Biochemist: The target is a bacterial YafQ family addiction module toxin: MLKPVNTKQFEKDFKLSVKRGKNTSKLKRVIVMLVNEEVLAPRYNDHKLSGIFKLRRECHIEPDWLLIYKIEEEVIIFERTGSHSDLFK

The starting nanobody is: DVQLVESGGGLVQPGGSLRLSCAASGFTKQIPGMGWFRQAPGKEREFIGAIFGVITLSFYAISEKGRFTISRDNSKNTLYLQMNSLRPEDTAVYYCAKPSVNKNGPKDSYDYWGQGTLVTVSS

Predicted structure:
Amino acid sequence: MLKPVNTKQFEKDFKLSVKRGKNTSKLKRVIVMLVNEEVLAPRYNDHKLSGIFKLRRECHIEPDWLLIYKIEEEVIIFERTGSHSDLFK
Amino acid sequence: DVQLVESGGGLVQPGGSLRLSCAASGFTKQIPGMGWFRQAPGKEREFIGAIFGVITLSFYAISEKGRFTISRDNSKNTLYLQMNSLRPEDTAVYYCAKPSVNKNGPKDSYDYWGQGTLVTVSS
Repeated sequence: MLKPVNTKQFEKDFKLSVKRGKNTSKLKRVIVMLVNEEVLAPRYNDHKLSGIFKLRRECHIEPDWLLIYKIEEEVIIFERTGSHSDLFK
Repeated sequence: DVQLVESGGGLVQPGGSLRLSCAASGFTKQIPGMGWFRQAPGKEREFIGAIFGVITLSFYAISEKGRFTISRDNSKNTLYLQMNSLRPEDTAVYYCAKPSVNKNGPKDSYDYWGQGTLVTVSS
């Protein structure tokens, strides 16, 4: 099991998702799977990122609801969540 | 200055219960995440579990399944560890800890630690 950490920006992103009425249970399930080091099903499209998110991974809670995270040793860091336009613009 | 102070340790009989507290001070805002660790004599420090940020989820090592409960009182900046059905192998110094977060993002470890509180489970 990884040790979970989040960034201040992730907290802001999460609050925005709640305000927009997103189903937080979907996000919570993915977080639990990642912390427990479970392999995500192919529909989550889990993959590495480049550019400003170098060394991070992305997965899709929904087609346009992303979770950006980083694993360093035994720690998992949740950095961003939201739509493509919110995170990449 | 950030400080974490554990309390509530002591001597308890097997099968007993104990509630540990971790008071956090020196923060300007709510602490985003905190965890509990323990270290038995001659062993490496062991991760027990953590509360995860504004998302109130608790994560536990599977060996503690169902016996330990982590909770938080945001109004008091206090993290709790409720321990039930205690066993002699639960004897350890218990620490609370906070992840390191800086301008370049979070570091890959917990690096702010309390001094610990001793729990002794003995018949």

Structural biologist: All the structures and binding outcomes here come from computation, not measurement.

Biochemist: Numbering each chain sequentially, what does the binder mutation F59I in CDR2 do?

Structural biologist: Predicted affinity falls, so the starting design remains the baseline. F59 rests against the target's M1, P4, V32 and V35, whereas the mutant has no reliable pose. Isoleucine is also hydrophobic, but probably cannot span this patch as the ring does.

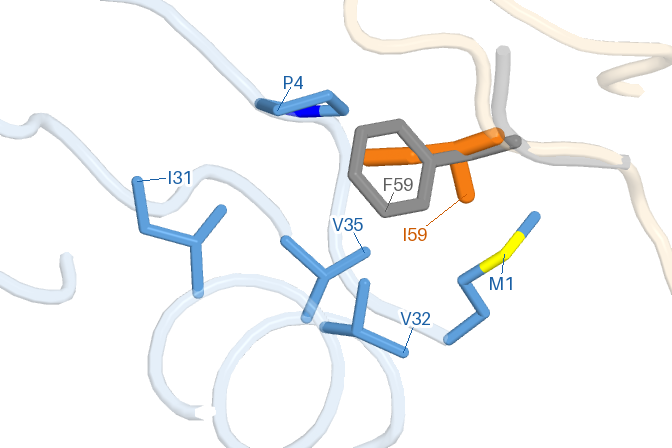
F59I laid onto the earlier pose, with the old side chain gray, the new one orange, and target M1, P4, I31, V32 and V35 blue. These views use one predicted model apiece and draw its polar contacts as dashes; the text goes by what most predictions agree on, which may be fewer bonds.

Biochemist: What about P32Y in CDR1?

Structural biologist: It lowers predicted affinity and is set aside. P32 only grazes the target's N6 and E11. Tyrosine adds bulk and frees the backbone, but this mutant cannot be placed with confidence, so the cause is unclear.

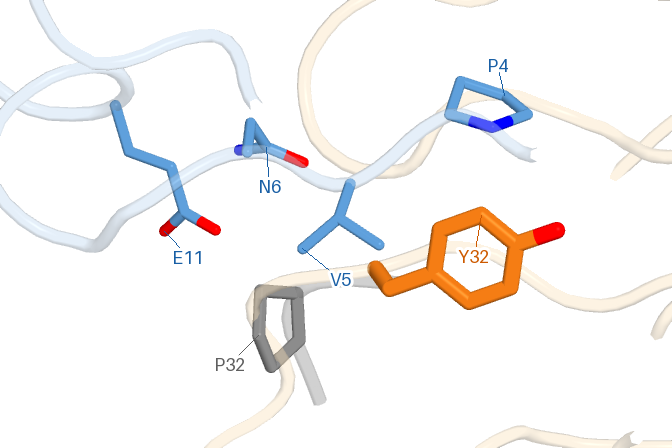
P32Y beside target P4, V5, N6 and E11.

Biochemist: And I55V in CDR2 together with D108R in CDR3?

Structural biologist: Predicted affinity falls sharply, and no dependable pose emerges. I55 lies against the target's F10, F14 and K28, while D108 has no stable contact. Trimming a hydrophobic side chain or reversing a charge could each contribute.

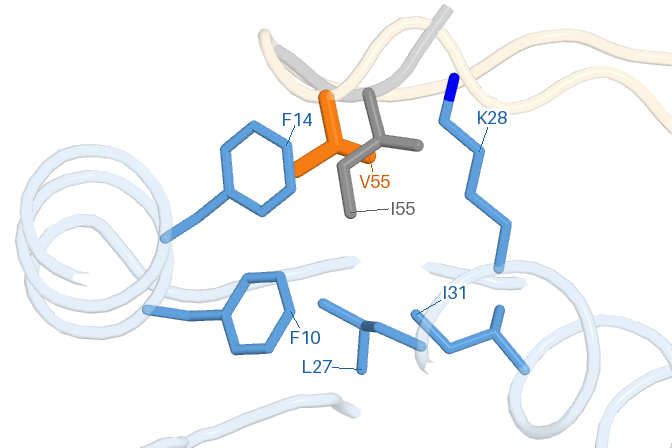
I55V beside target F10, F14, L27, K28 and I31.

Biochemist: How does V54P in CDR2 fare?

Structural biologist: There is a fall in predicted affinity. V54 touches E11 and F14 on a target helix, and the mutant's placement is uncertain. Proline restricts the backbone and removes its amide hydrogen, which may distort the binder's loop.

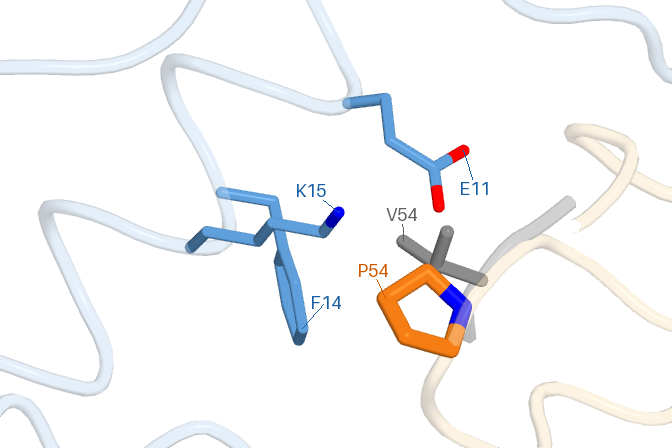
V54P beside target E11, F14 and K15.

Biochemist: What happens next door, with G53Y?

Structural biologist: Predicted affinity rises, and this mutant becomes the baseline. G53 only brushes the target's N6 and E11, and Y53 makes no lasting contact, so the effect may come through loop shape. The binder's F47 gains target P4, V54 gains target K15, and the I55 backbone forms a hydrogen bond to target K28. In exchange, A50 loses target P4, and F52 loses target F10 and I31.

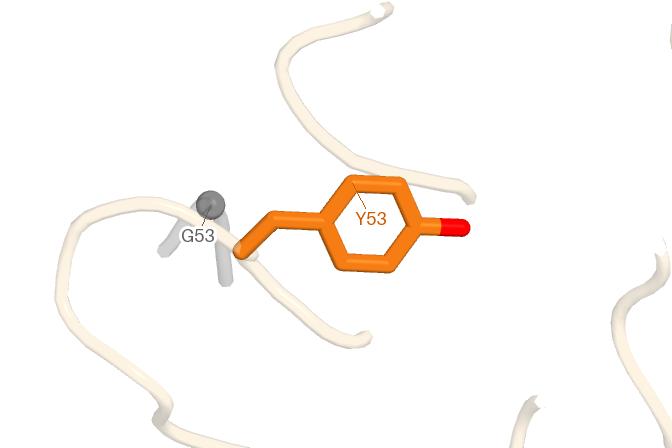
G53Y, with the old binder laid onto the new pose and no target residue near enough to draw.

Biochemist: With Y53 in place, what does I55V do alone?

Structural biologist: Predicted affinity falls, so isoleucine stays. Valine keeps both the contact with target F14 and the backbone hydrogen bond to target K28. However, the binder's F52 loses target N6, and its Y110 loses a hydrogen bond to the backbone of target P4. The shorter side chain may subtly change how the binder sits.

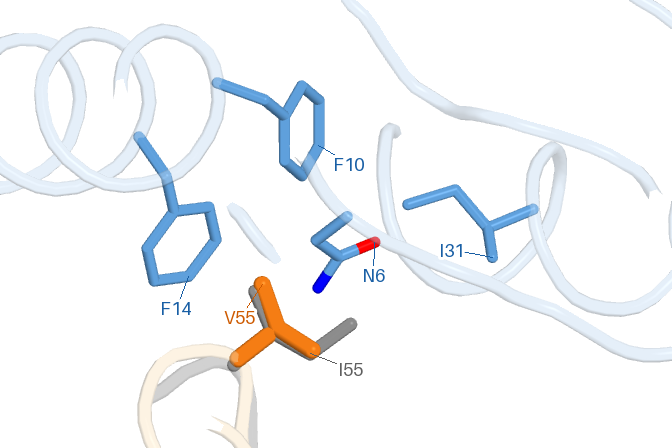
I55V beside target N6, F10, F14 and I31.

Biochemist: Suppose K29L in CDR1 is paired with F52N in CDR2?

Structural biologist: Predicted affinity drops steeply, leaving no trustworthy pose. K29 has no regular partner, but F52 lies along the target's P4, V5 and N6. Exchanging that ring for a small polar group is the likelier cause, though the pair cannot establish it.

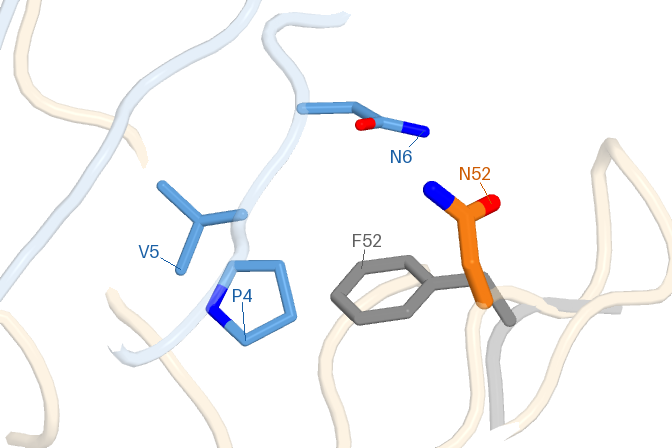
F52N beside target P4, V5 and N6.

Biochemist: And F52E with I55F?

Structural biologist: Again the fall in predicted affinity is large, and the pose is unresolved. Glutamate puts a charge where the ring covers target P4, V5 and N6, while phenylalanine enlarges the side chain facing target F14. Burying a charge is usually costly, but the two effects are not separated here.

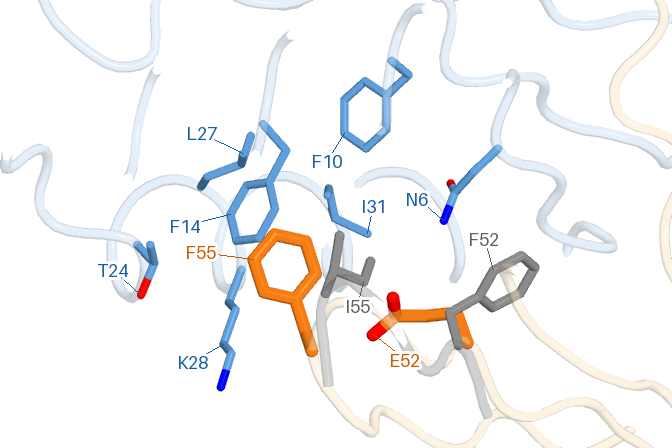
F52E and I55F with target residues including N6, F10, F14, K28 and I31.

Biochemist: What does I55F do by itself?

Structural biologist: Predicted affinity falls, though less than with the pair. The ring touches target F10, F14 and K28, but the backbone hydrogen bond to K28 disappears. The binder's F52, V54 and P99 gain target F78, F14 and V5, respectively, yet this does not compensate. Since valine also does worse, isoleucine's size and shape seem to suit this spot.

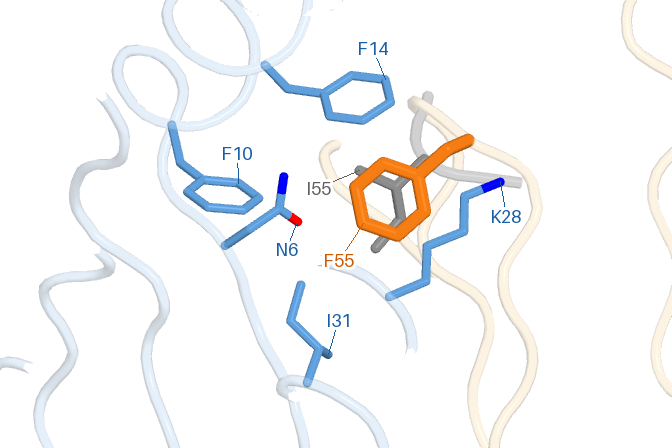
I55F beside target N6, F10, F14, K28 and I31.

Biochemist: What about N104H in CDR3?

Structural biologist: Predicted affinity is essentially unchanged, and the baseline keeps N104. Neither side chain engages the target consistently, which probably explains the indifference.

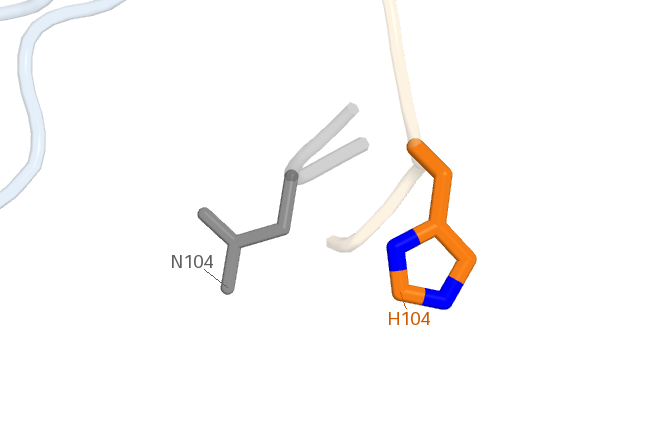
N104H, with the old binder laid onto the new pose and no target residue close enough to show.

Biochemist: How does the binder respond to F52Y?

Structural biologist: With a steep fall in predicted affinity. Phenylalanine fits against target P4, V5 and N6, but the tyrosine mutant finds no convincing pose. Only a hydroxyl is added, which suggests the site lacks either room or a hydrogen-bond partner for it.

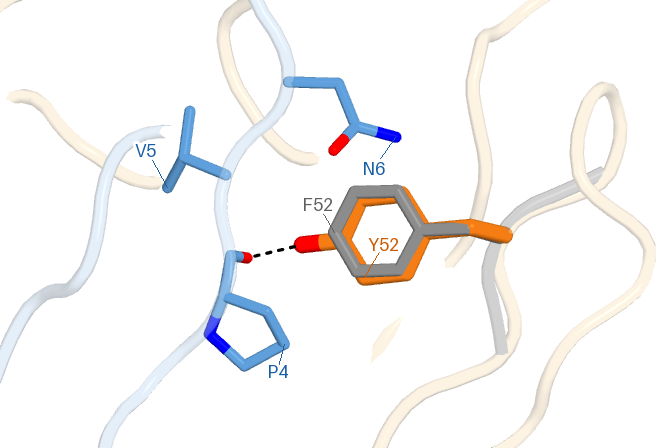
F52Y beside target P4, V5 and N6.

Biochemist: And K103N in CDR3?

Structural biologist: Predicted affinity holds about level, and the mutation is not kept. K103 has no persistent contact, and asparagine merely skims target I77 and E79. The binder's F59 loses target M1, apparently at little cost.

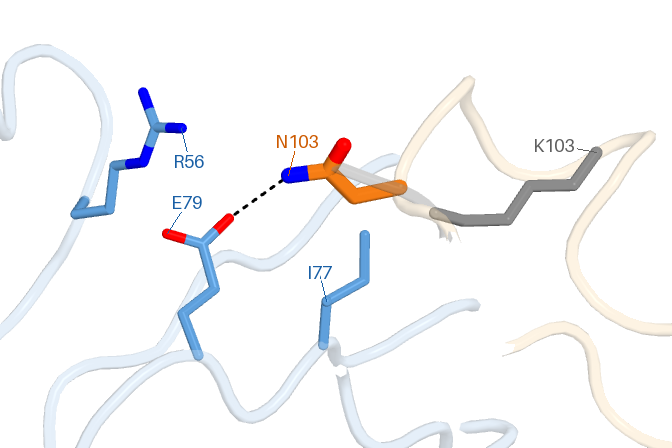
K103N beside target R56, I77 and E79.

Biochemist: What comes of P32Y combined with N102D in CDR3?

Structural biologist: Predicted affinity rises sharply, and both join G53Y in the baseline. Where P32 hardly reaches target E11, Y32 lies across target N6, T7, K8 and E11, and its backbone hydrogen-bonds to N6. The binder's A50, F52 and I55 also pick up target P4, F78 and F10, respectively. Position 102 makes no sustained contact before or after.

The broad tyrosine ring offers a plausible explanation, but P32Y alone lowers predicted affinity in the starting design. It may need Y53, D102 or both, so neither new mutation gets sole credit.

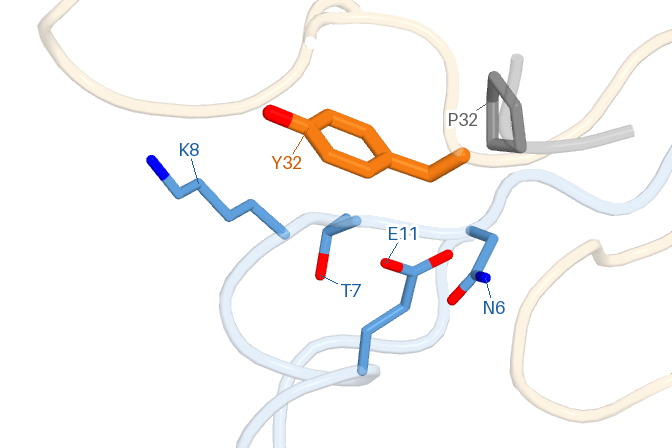
P32Y beside target N6, T7, K8 and E11.

Biochemist: From that baseline, what does L57Y in CDR2 do?

Structural biologist: Predicted affinity falls a long way. L57 meets K28, I31 and V32 on a target helix, and tyrosine loses I31. The binder's F52 and I55 take up that residue, and its Q30 hydrogen-bonds to target E11. However, Y32 loses its bond to target N6, F47 loses target P4, and V54 loses target K15. The larger ring may nudge the binder out of position.

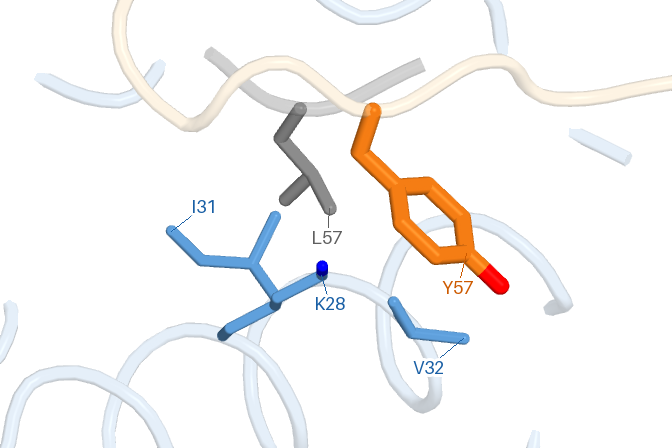
L57Y beside target K28, I31 and V32.

Biochemist: And if L57Y comes with D108A?

Structural biologist: Predicted affinity again falls far below the baseline. Y57 still misses target I31, and alanine gives up D108's faint contact with target V75 and I77. The binder's Y32 loses target E11 and its bond to N6, while F47 loses target P4. L57Y alone is enough for a large fall, and D108A does not rescue it.

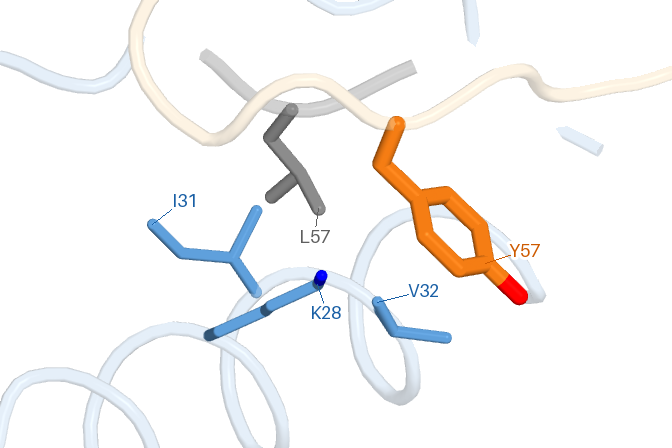
L57Y in the double mutant, beside target K28, I31 and V32.

Biochemist: How about V54W and T56Q, both in CDR2?

Structural biologist: Together they bring a large fall in predicted affinity. V54 touches target E11 and K15, whereas tryptophan contacts target N6, F10, E11 and F14 and hydrogen-bonds to N6. Q56 loses threonine's light touch on target K28. Although the binder's V101 and S109 gain contacts, Y32 loses its bond to target N6, F52 loses N6 too, and I55 loses target F10. Tryptophan may displace its neighbors, but T56Q could also contribute.

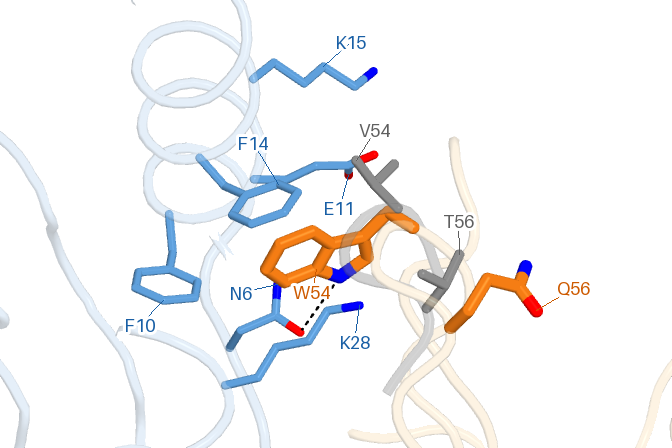
V54W and T56Q beside target N6, F10, E11, F14, K15 and K28.

Biochemist: What does P106G in CDR3 change?

Structural biologist: Predicted affinity scarcely moves, so P106 stays. Proline has no steady partner, and glycine only just reaches target E72. Extra flexibility seems to matter little here.

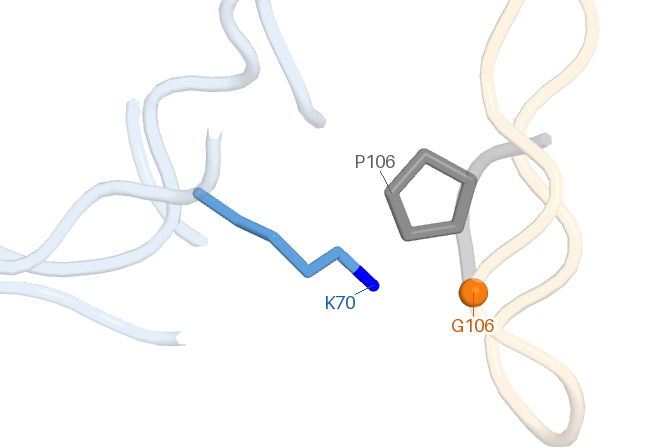
P106G near target K70, with the old binder laid onto the new pose.

Biochemist: And F52Q?

Structural biologist: Predicted affinity falls heavily. Glutamine hydrogen-bonds to target N6 but gives up the ring's packing against target P4, V5, N6 and F78. The binder's Y32 also loses target N6 and T7, including its backbone bond. A polar link appears to be a poor substitute for that broad nonpolar surface.

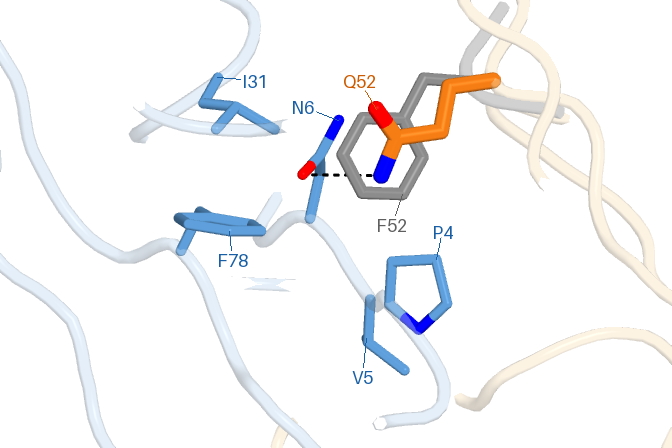
F52Q beside target P4, V5, N6, I31 and F78.

Biochemist: Which design comes out best overall?

Structural biologist: The one carrying G53Y, P32Y and N102D. Its predicted affinity is far above the starting design's, and its interface is modelled with confidence.

Its sequence is: DVQLVESGGGLVQPGGSLRLSCAASGFTKQIYGMGWFRQAPGKEREFIGAIFYVITLSFYAISEKGRFTISRDNSKNTLYLQMNSLRPEDTAVYYCAKPSVDKNGPKDSYDYWGQGTLVTVSS

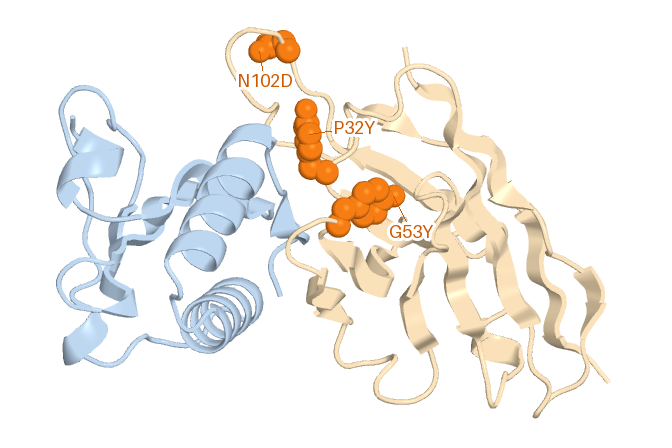
The final complex, with the target pale blue, the binder pale orange, and the side chains from P32Y, G53Y and N102D as orange spheres.

Biochemist: So what does this target want from a binder?

Structural biologist: The predictions favor a closely fitted, mostly hydrophobic surface over the target's N-terminal stretch and neighboring helices. In the binder's CDR2, that means phenylalanine at 52 against target P4 to N6 and F78, a compact valine at 54, isoleucine at 55 against target F10, F14 and K28, leucine at 57, and phenylalanine at 59 spanning target M1, P4 and the helix around V32.

They also favor tyrosine at 53 and, in that setting, Y32 together with D102. Hydrogen bonds from the backbones of binder residues 32 and 55 to target N6 and K28 look worth preserving. Framework F37 and F47, along with A50, P99 and Y110, complete the binder's contact surface, though no mutant tests them.

The predictions argue against polar groups at 52, even an added hydroxyl, and against shrinking 55 or 59, aromatic rings at 55 or 57, proline at 54, and the W54 and Q56 pair. The substitutions at 103, 104 and 106 make little difference. Extra contacts are not enough to raise predicted affinity, and several mutants that gain them fare worse while losing a backbone hydrogen bond.